# Fitting a miniprotein to a bacterial tyrosine phosphatase

This site on a bacterial protein-tyrosine-phosphatase poses a problem of mixed chemistry. Aromatic rings, prolines and leucines from a helix and nearby loops lie beside charged side chains. A binder must cover the oily surface while leaving the polar groups either partners or access to water.

The target's sequence is: MSAPIRILAICVHNSARSQMAEWYLNQFGEGRLAVESAGLEPGVINPLVIEVMREEGVDLSGKPTNGVFDFYRQGRLYDYVLTVCTAEQEARCPLFPGVVRRLHWDLEDPSRVTGSHEEKLEKVRRIRDDIRERAQTLAASLLAGKAAGRVQADAEKAPL

The starting binder, a 92-residue miniprotein that meets the site with four strands, is: QNYIDVMREFYKILKKEFGKDNDVDLVFAKPKIIEVYVFLSKSVSLKEAEKRLEKVNKKVKKSKIFKKYKYEYNVFKMKKGTYVLVVNLKLQ

Computed backbone of the complex, before any changes:
Amino acid sequence: MSAPIRILAICVHNSARSQMAEWYLNQFGEGRLAVESAGLEPGVINPLVIEVMREEGVDLSGKPTNGVFDFYRQGRLYDYVLTVCTAEQEARCPLFPGVVRRLHWDLEDPSRVTGSHEEKLEKVRRIRDDIRERAQTLAASLLAGKAAGRVQADAEKAPL
Amino acid sequence: QNYIDVMREFYKILKKEFGKDNDVDLVFAKPKIIEVYVFLSKSVSLKEAEKRLEKVNKKVKKSKIFKKYKYEYNVFKMKKGTYVLVVNLKLQ
């Protein structure tokens, strides 16, 4: 059994979008993806995200947030970096070294939703569903590419 | 003009301004972008770091080797409460 494809999902605080991306990509990866998530300035998991993920049978309460720069200093290596933020926020994202391929999902920020509690929950639920669909598609693509050997070639394009 | 020479000079400038009291890591170098992380020690305030970043900017502007590049930086607060500077040259 070959080594899993390693993916780092990055958002600003690791409080919402990257947490959900990590979960669904690992779920759809079926042991063939190893997905972690981190933030540029790590915070605390968004309570609305905890709530909508519980609807999916997932308990993110108590899960720590991670720092991108802490992971860098630990010498962690990835095949892919996936930024899960708005396109405008992505322009500020640092590059993680050694990565062969960089991917971006332009996603609304759950921390900026407005309205009553129920209105906010519905908006965050829509963001969750979008992430789930994208994660399913990406996982299927990566696993098909792994079977065909395309992932190895991407890893060899790392800089330095 | 070879981006490797640009990278070496940029890294040298950053090491001179930050390297004696901070960790300076060359993270990424391709023709279109050169990126360096500066992990600030607790003894270097953000105000002091900004002064040094401006000195780097002046050196970059004075040198023809960087003529086609834009100097940029971002500041991020780490989980432990220290700061990292992400410092770039981007080919225009």

All structures and binding effects here are computed rather than measured, and they may be mistaken. Each variant changes the binder and is compared with the best design so far.

## 1. F76Y/V86I

Is F76Y/V86I predicted to strengthen or weaken the complex? It weakens it greatly.

The binder's F76 rests against the target's L40, E41, F69 and P94, and its V86 shares the last two. With a hydroxyl and a methyl added, no reliable binding arrangement emerges. Crowding is plausible, but this pair cannot show which change is responsible. The starting design stays.

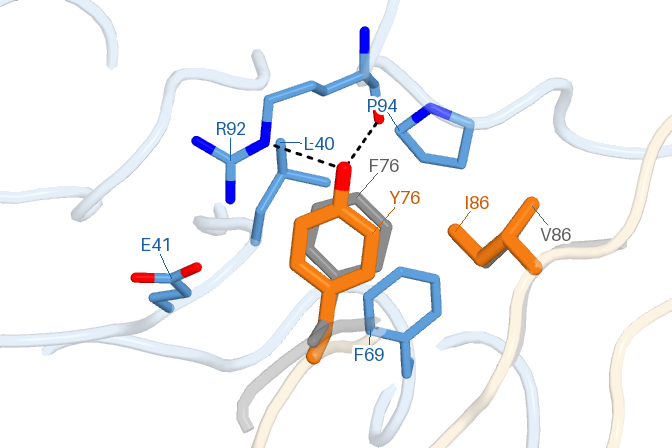
F76Y/V86I near the target's L40, E41, F69, R92 and P94, with old side chains gray, new ones orange and target residues blue. These views use one predicted model apiece and draw its polar contacts as dashes; only those that persist from model to model count as bonds in the text.

## 2. F28L

If F28L were made, would predicted binding suffer? Yes, badly.

In the first strand, the binder's F28 leans on the target's L95. Leucine is also hydrophobic, though smaller, yet this variant cannot be placed on the target with confidence. One contact hardly explains so large an effect. F28 stays.

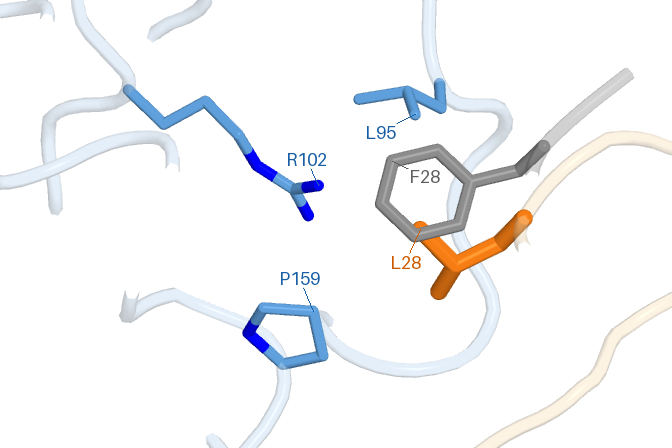
F28L with the target's L95, R102 and P159.

## 3. E35Q/L40T

Can you say whether E35Q/L40T hurts or helps modelled binding? It helps, and both changes are carried forward.

In the second strand, the binder's Q35 keeps the glutamate's contact with target P94 and its hydrogen bond to the L95 backbone, though it no longer nestles against L95. A neutral amide may suit this oily loop better than a charge. The binder's position 40, in a loop, has no lasting target contact either way, but its contribution cannot be excluded.

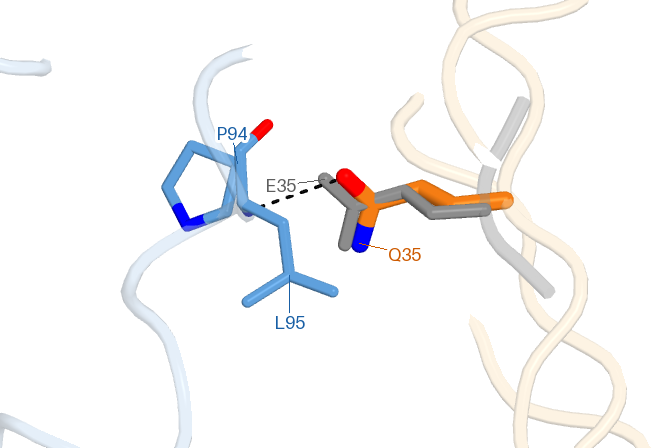
E35Q beside the target's P94 and L95.

## 4. K30R

Does K30R strengthen or weaken the computed complex? It does neither.

At the binder's position 30, in the first strand, neither lysine nor arginine holds a steady contact with the target. Exchanging one flexible positive group for another presumably matters little without a partner. K30 stays.

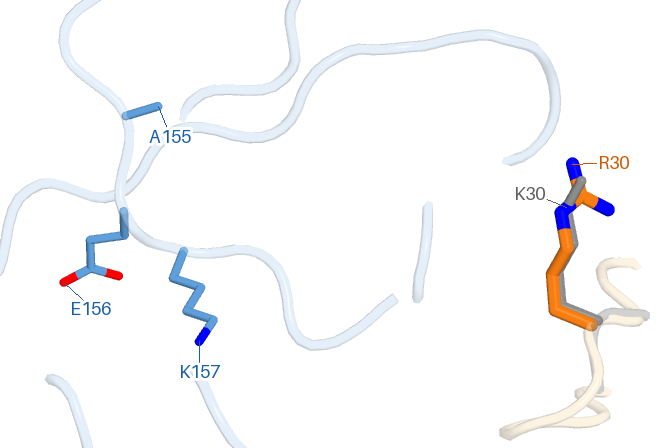
K30R with the target's A155, E156 and K157.

## 5. V75W

Would V75W be expected to cost any binding? No, binding holds about steady.

In the third strand, the binder's V75 hydrogen-bonds to target R92 through its backbone. Tryptophan loses that bond and only grazes target E41. The binder's N74 and F76 also let go of R92, and its K79 leaves target P42, which suggests that these contacts are individually modest. V75 stays.

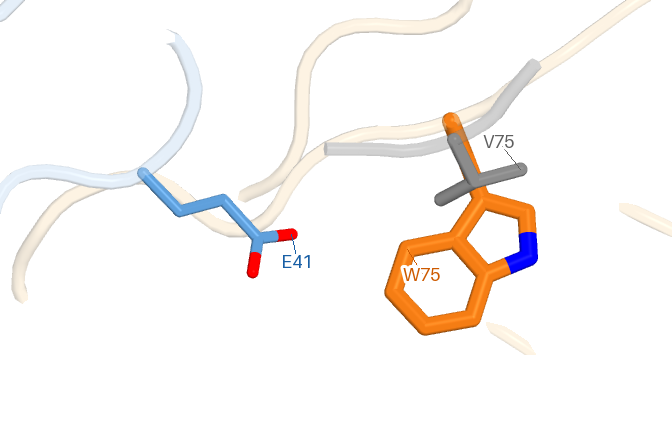
V75W near the target's E41.

## 6. K79E/V84M

Does K79E/V84M hurt or help in the prediction? It hurts severely and is dropped.

The binder's K79 touches target P42 and hydrogen-bonds to T65, including its backbone. Glutamate keeps none of this. In the fourth strand, M84 still meets target F69 as valine did. The charge reversal is the likelier culprit, since a carboxylate cannot donate hydrogen bonds as lysine does, but the longer methionine may share the blame.

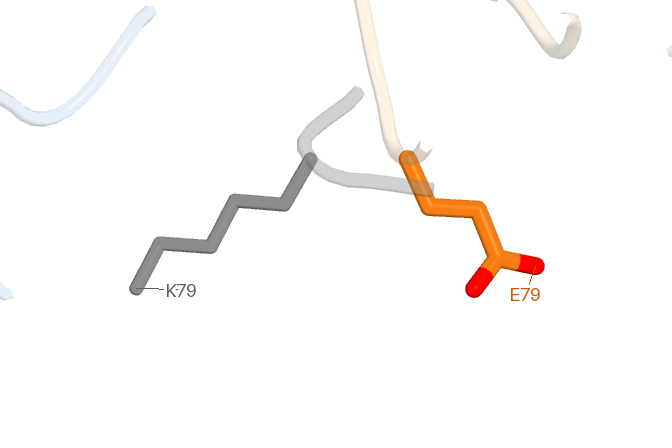
K79E, with the old binder laid onto the new pose and no target residue close enough to be drawn.

## 7. F76Y

Does F76Y alone strengthen or weaken the modelled complex? It does neither.

The binder's Y76 keeps the ring contacts with target L40, E41 and F69. It trades packing against R92 for a hydrogen bond to that residue's backbone, while binder N74 loses touch with R92. This tolerance casts suspicion on V86I, or the combination, in variant 1, although the background now includes E35Q/L40T. F76 stays.

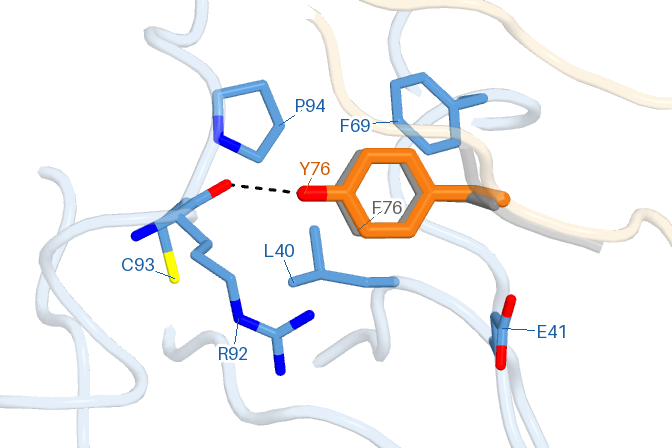
F76Y among the target's L40, E41, F69, R92, C93 and P94.

## 8. F76L

If F76L were made, would predicted binding suffer? Yes, heavily.

The binder's F76 spans the target's L40, E41, F69 and R92. With leucine there, no dependable bound structure appears. Since tyrosine is tolerated, the position seems to need a broad, flat ring, beyond mere hydrophobicity. F76 stays.

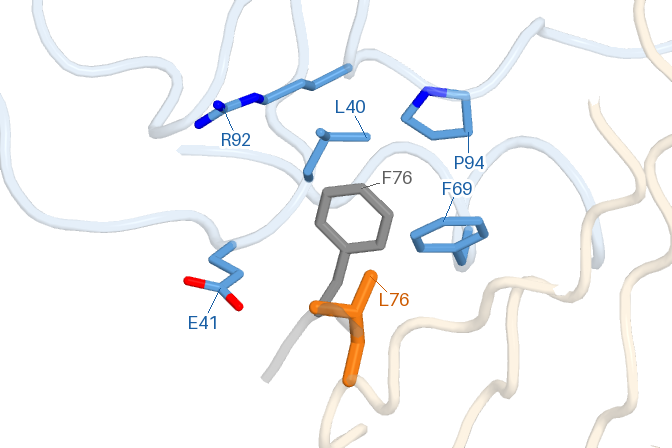
F76L with the target's L40, E41, F69, R92 and P94.

## 9. F28L/K77T

Would you say F28L/K77T hurts or helps computed binding? Neither, and the pair is not kept.

The binder's L28 still reaches target L95. Its T77 preserves the hydrogen bond to target E41, which comes from the binder's backbone and so needs no particular side chain. Binder K79 loses target P42. The contrast with variant 2 suggests that F28L depends on context, whether K77T or the inherited E35Q/L40T.

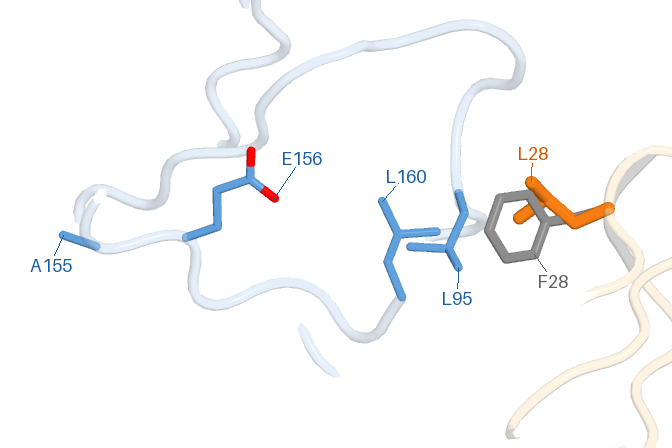
F28L with the target's L95, A155, E156 and L160.

## 10. V27I

Is V27I expected to strengthen or weaken the complex? It strengthens it and joins the best design so far.

In the first strand, the binder's I27 lies against target Y72 and P97, just as valine does. The extra methyl probably fills that space more snugly while keeping a branched shape that suits a strand. The target's C-terminal tail also makes new contacts: A153 and A155 meet binder F28, and the D154 backbone hydrogen-bonds to binder K30.

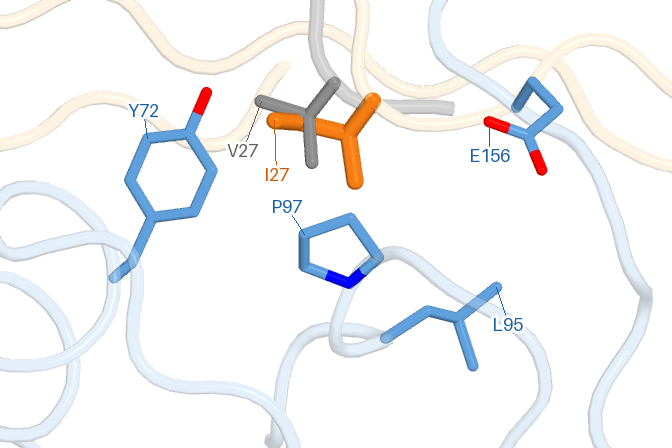
V27I with the target's Y72, L95, P97 and E156.

## 11. D23E/K30H

Would modelled binding suffer under D23E/K30H? Yes, it would, so the pair is set aside.

The binder's E23 keeps the aspartate's salt bridge to target R73. Its H30, shorter than lysine and mostly uncharged, loses the hold on target D154 and A155. Binder F28 also leaves target L95, A153 and A155, and meets A158. Those losses may explain the decline, but neither change is tested alone.

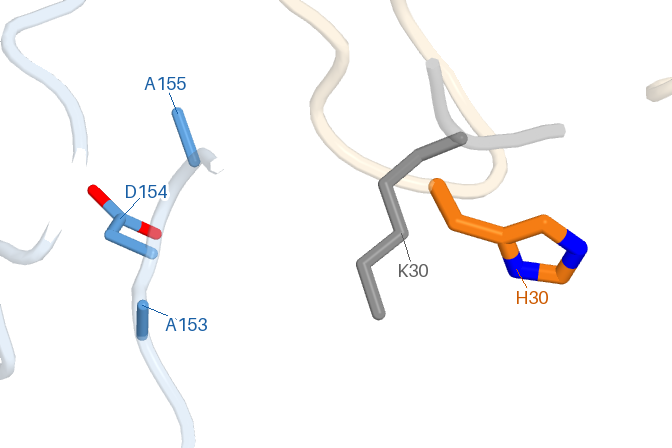
K30H with the target's A153, D154 and A155.

## 12. F39Y

Does F39Y hurt or help predicted binding? It hurts a great deal.

In the second strand, the binder's F39 lies across target F69, Y72 and R73. Tyrosine gains a hydrogen bond to the F69 backbone but loses Y72. Binder D25 also loses its hydrogen bond and packing with Y72, and binder F28 leaves target A153. Accommodating the hydroxyl apparently disturbs more than the new bond repays. F39 stays.

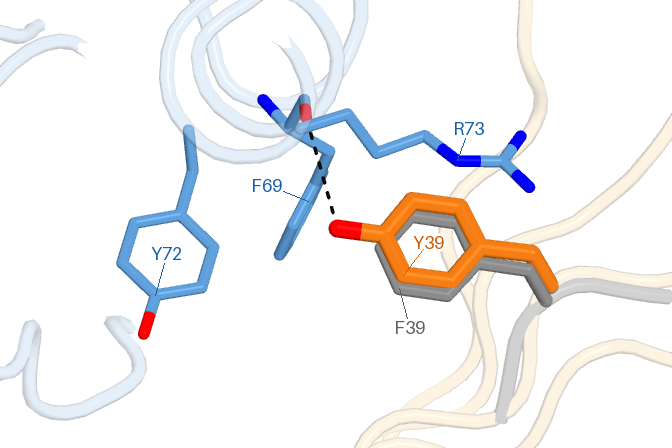
F39Y against the target's F69, Y72 and R73.

## 13. Y37F/M78Y

Does Y37F/M78Y strengthen or weaken the computed complex? It strengthens it, and both changes are adopted.

The binder's F37 gives up a hydrogen bond to the target's L95 backbone but still covers F69, Y72 and P94. At binder position 78, methionine touches only target F69, whereas tyrosine adds contact with D70 and hydrogen bonds to D70 and R73. A ring with a polar tip plausibly suits this boundary between oily and charged surface, though the credit cannot be divided.

Nearby, binder K79 gains a salt bridge to target D70, and binder K77 settles against target E41. The tail contacts gained in variant 10 give way to one between binder F28 and target E156.

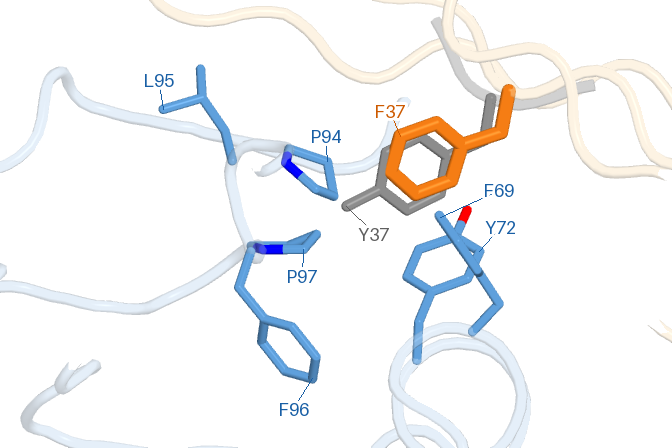
Y37F with the target's F69, Y72, P94, L95, F96 and P97.

## 14. F76V

If F76V were made, would predicted binding suffer? Yes, sharply.

The binder's V76 still touches target L40, E41 and F69 but loses R92, and binder V86 parts from target P94. As with leucine, a smaller aliphatic group probably leaves underfilled a space that either phenylalanine or tyrosine can occupy. F76 stays.

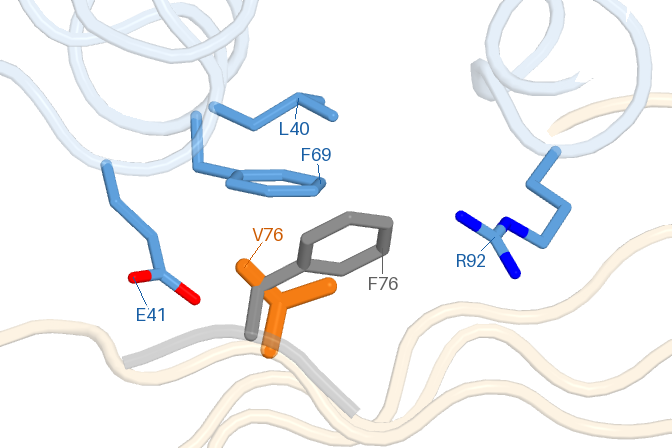
F76V with the target's L40, E41, F69 and R92.

## 15. F37W

Can you tell whether F37W hurts or helps modelled binding? It helps and is carried forward.

The binder's W37 keeps target F69, Y72 and P94 and extends to F96. The larger ring system likely covers more of the hydrophobic surface between the target's helix and loop. Around it, binder Q35 shifts its packing from target P94 to L95, binder F76 gains P94, and binder Y78 comes to rest against target R73.

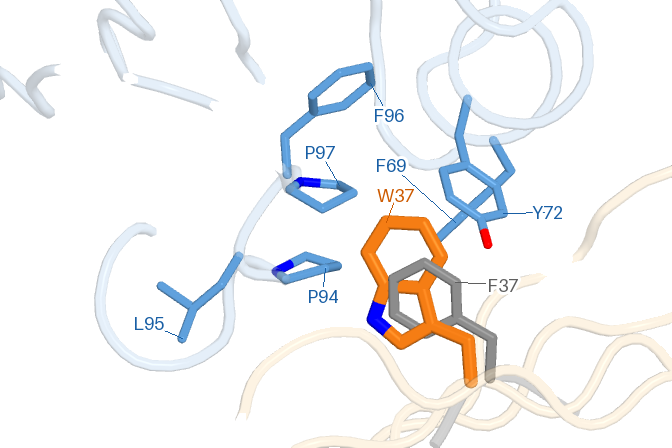
F37W with the target's F69, Y72, P94, L95, F96 and P97.

## 16. F28Y/Q35Y

Is F28Y/Q35Y predicted to strengthen or weaken the complex? It weakens it substantially and is discarded.

The binder's Y28 keeps target L95 and adds L160. Its Y35 retains the glutamine's contact and backbone hydrogen bond with L95, while adding a bond to the target's C93 backbone and contact with P94. These gains do not explain the outcome. Two tyrosines around L95 may bring strain or bury polar groups at a cost.

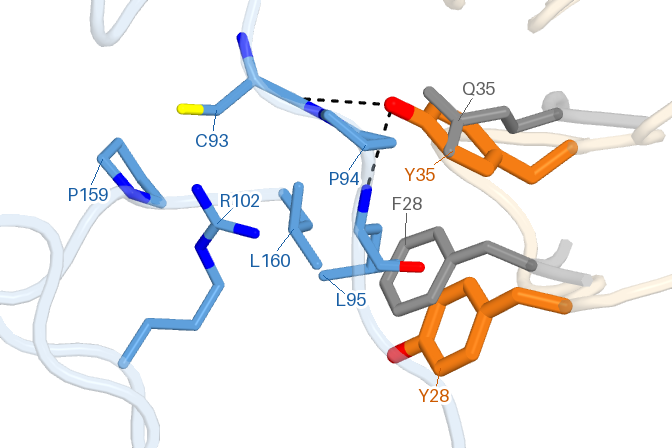
F28Y/Q35Y with the target's C93, P94, L95, R102, P159 and L160.

## 17. K79R

Would K79R be expected to make binding suffer? No, it holds about steady.

Lysine and arginine at the binder's position 79 both form a salt bridge with target D70. Positive charge seems to matter more than the shape of the group carrying it, which also fits the decline with K79E/V84M. K79 stays.

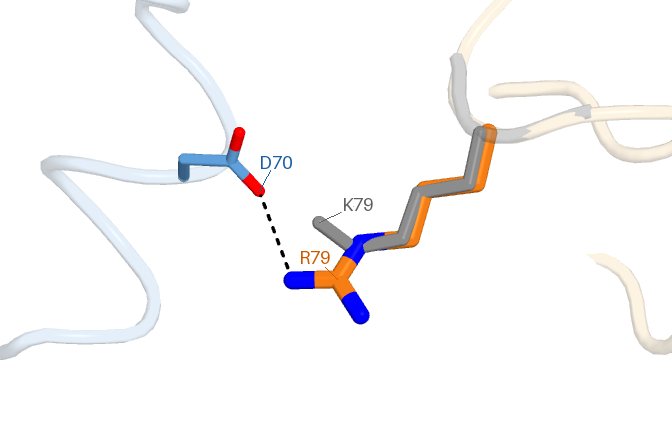
K79R beside the target's D70.

## 18. F76E/Y78N

Does F76E/Y78N hurt or help computed binding? It hurts greatly and is not kept.

The binder's F76 contacts target L40, E41, F69 and P94, while its Y78 covers F69, D70 and R73 and hydrogen-bonds to D70. Without these rings, no credible complex is found. Glutamate would put a negative charge on oily surface near target E41, and asparagine has less reach than tyrosine. Either could contribute.

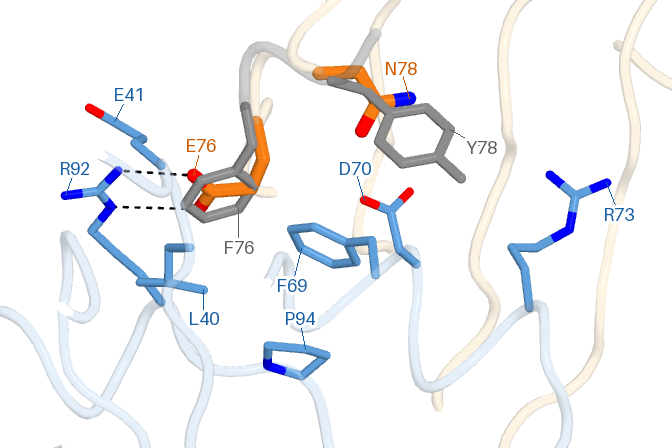
F76E/Y78N with the target's L40, E41, F69, D70, R73, R92 and P94.

## What the predictions favor

The best design overall is variant 15, which carries V27I/E35Q/Y37W/L40T/M78Y. It is predicted to bind far better than the start, with a confidently modelled interface.

Its sequence is: QNYIDVMREFYKILKKEFGKDNDVDLIFAKPKIIQVWVFTSKSVSLKEAEKRLEKVNKKVKKSKIFKKYKYEYNVFKYKKGTYVLVVNLKLQ

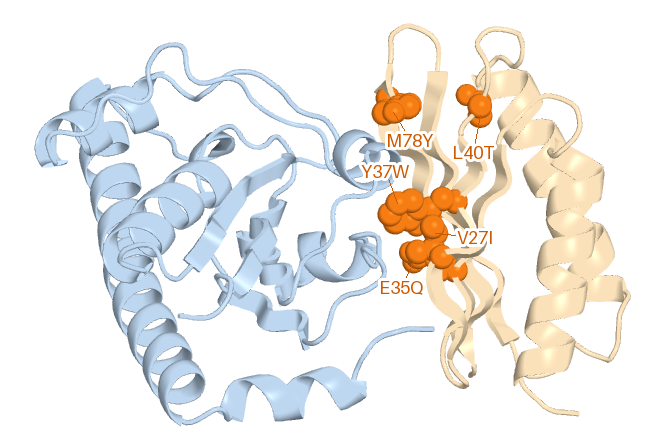
The whole final complex, with the target pale blue, the binder pale orange and side chains that differ from the start as orange spheres.

The predictions favor broad hydrophobic cover over the target's F69, Y72 and P94–P97 loop. On the binder, this means tryptophan at 37, phenylalanine at 39, phenylalanine or tyrosine at 76 and isoleucine at 27. Binder V84 and V86 complete the cover of F69, while binder F28 and I33 flank L95.

Around that core, they favor matched polar groups. The binder's D23 pairs with target R73, its D25 hydrogen-bonds to Y72, and a lysine or arginine at 79 meets D70. Binder Y78 links F69 to D70 and binder Q35 bonds to the L95 backbone, though each arrives alongside another change.

They disfavor smaller aliphatic side chains at binder position 76 and a hydroxyl on the ring at 39. On the evidence of paired changes only, they also argue against negative charge at 76 or 79, extra bulk at 84 or 86, and tyrosines at both 28 and 35. An added hydrogen bond does not by itself improve predicted binding here, especially if it disturbs the packing around the target's aromatic rings.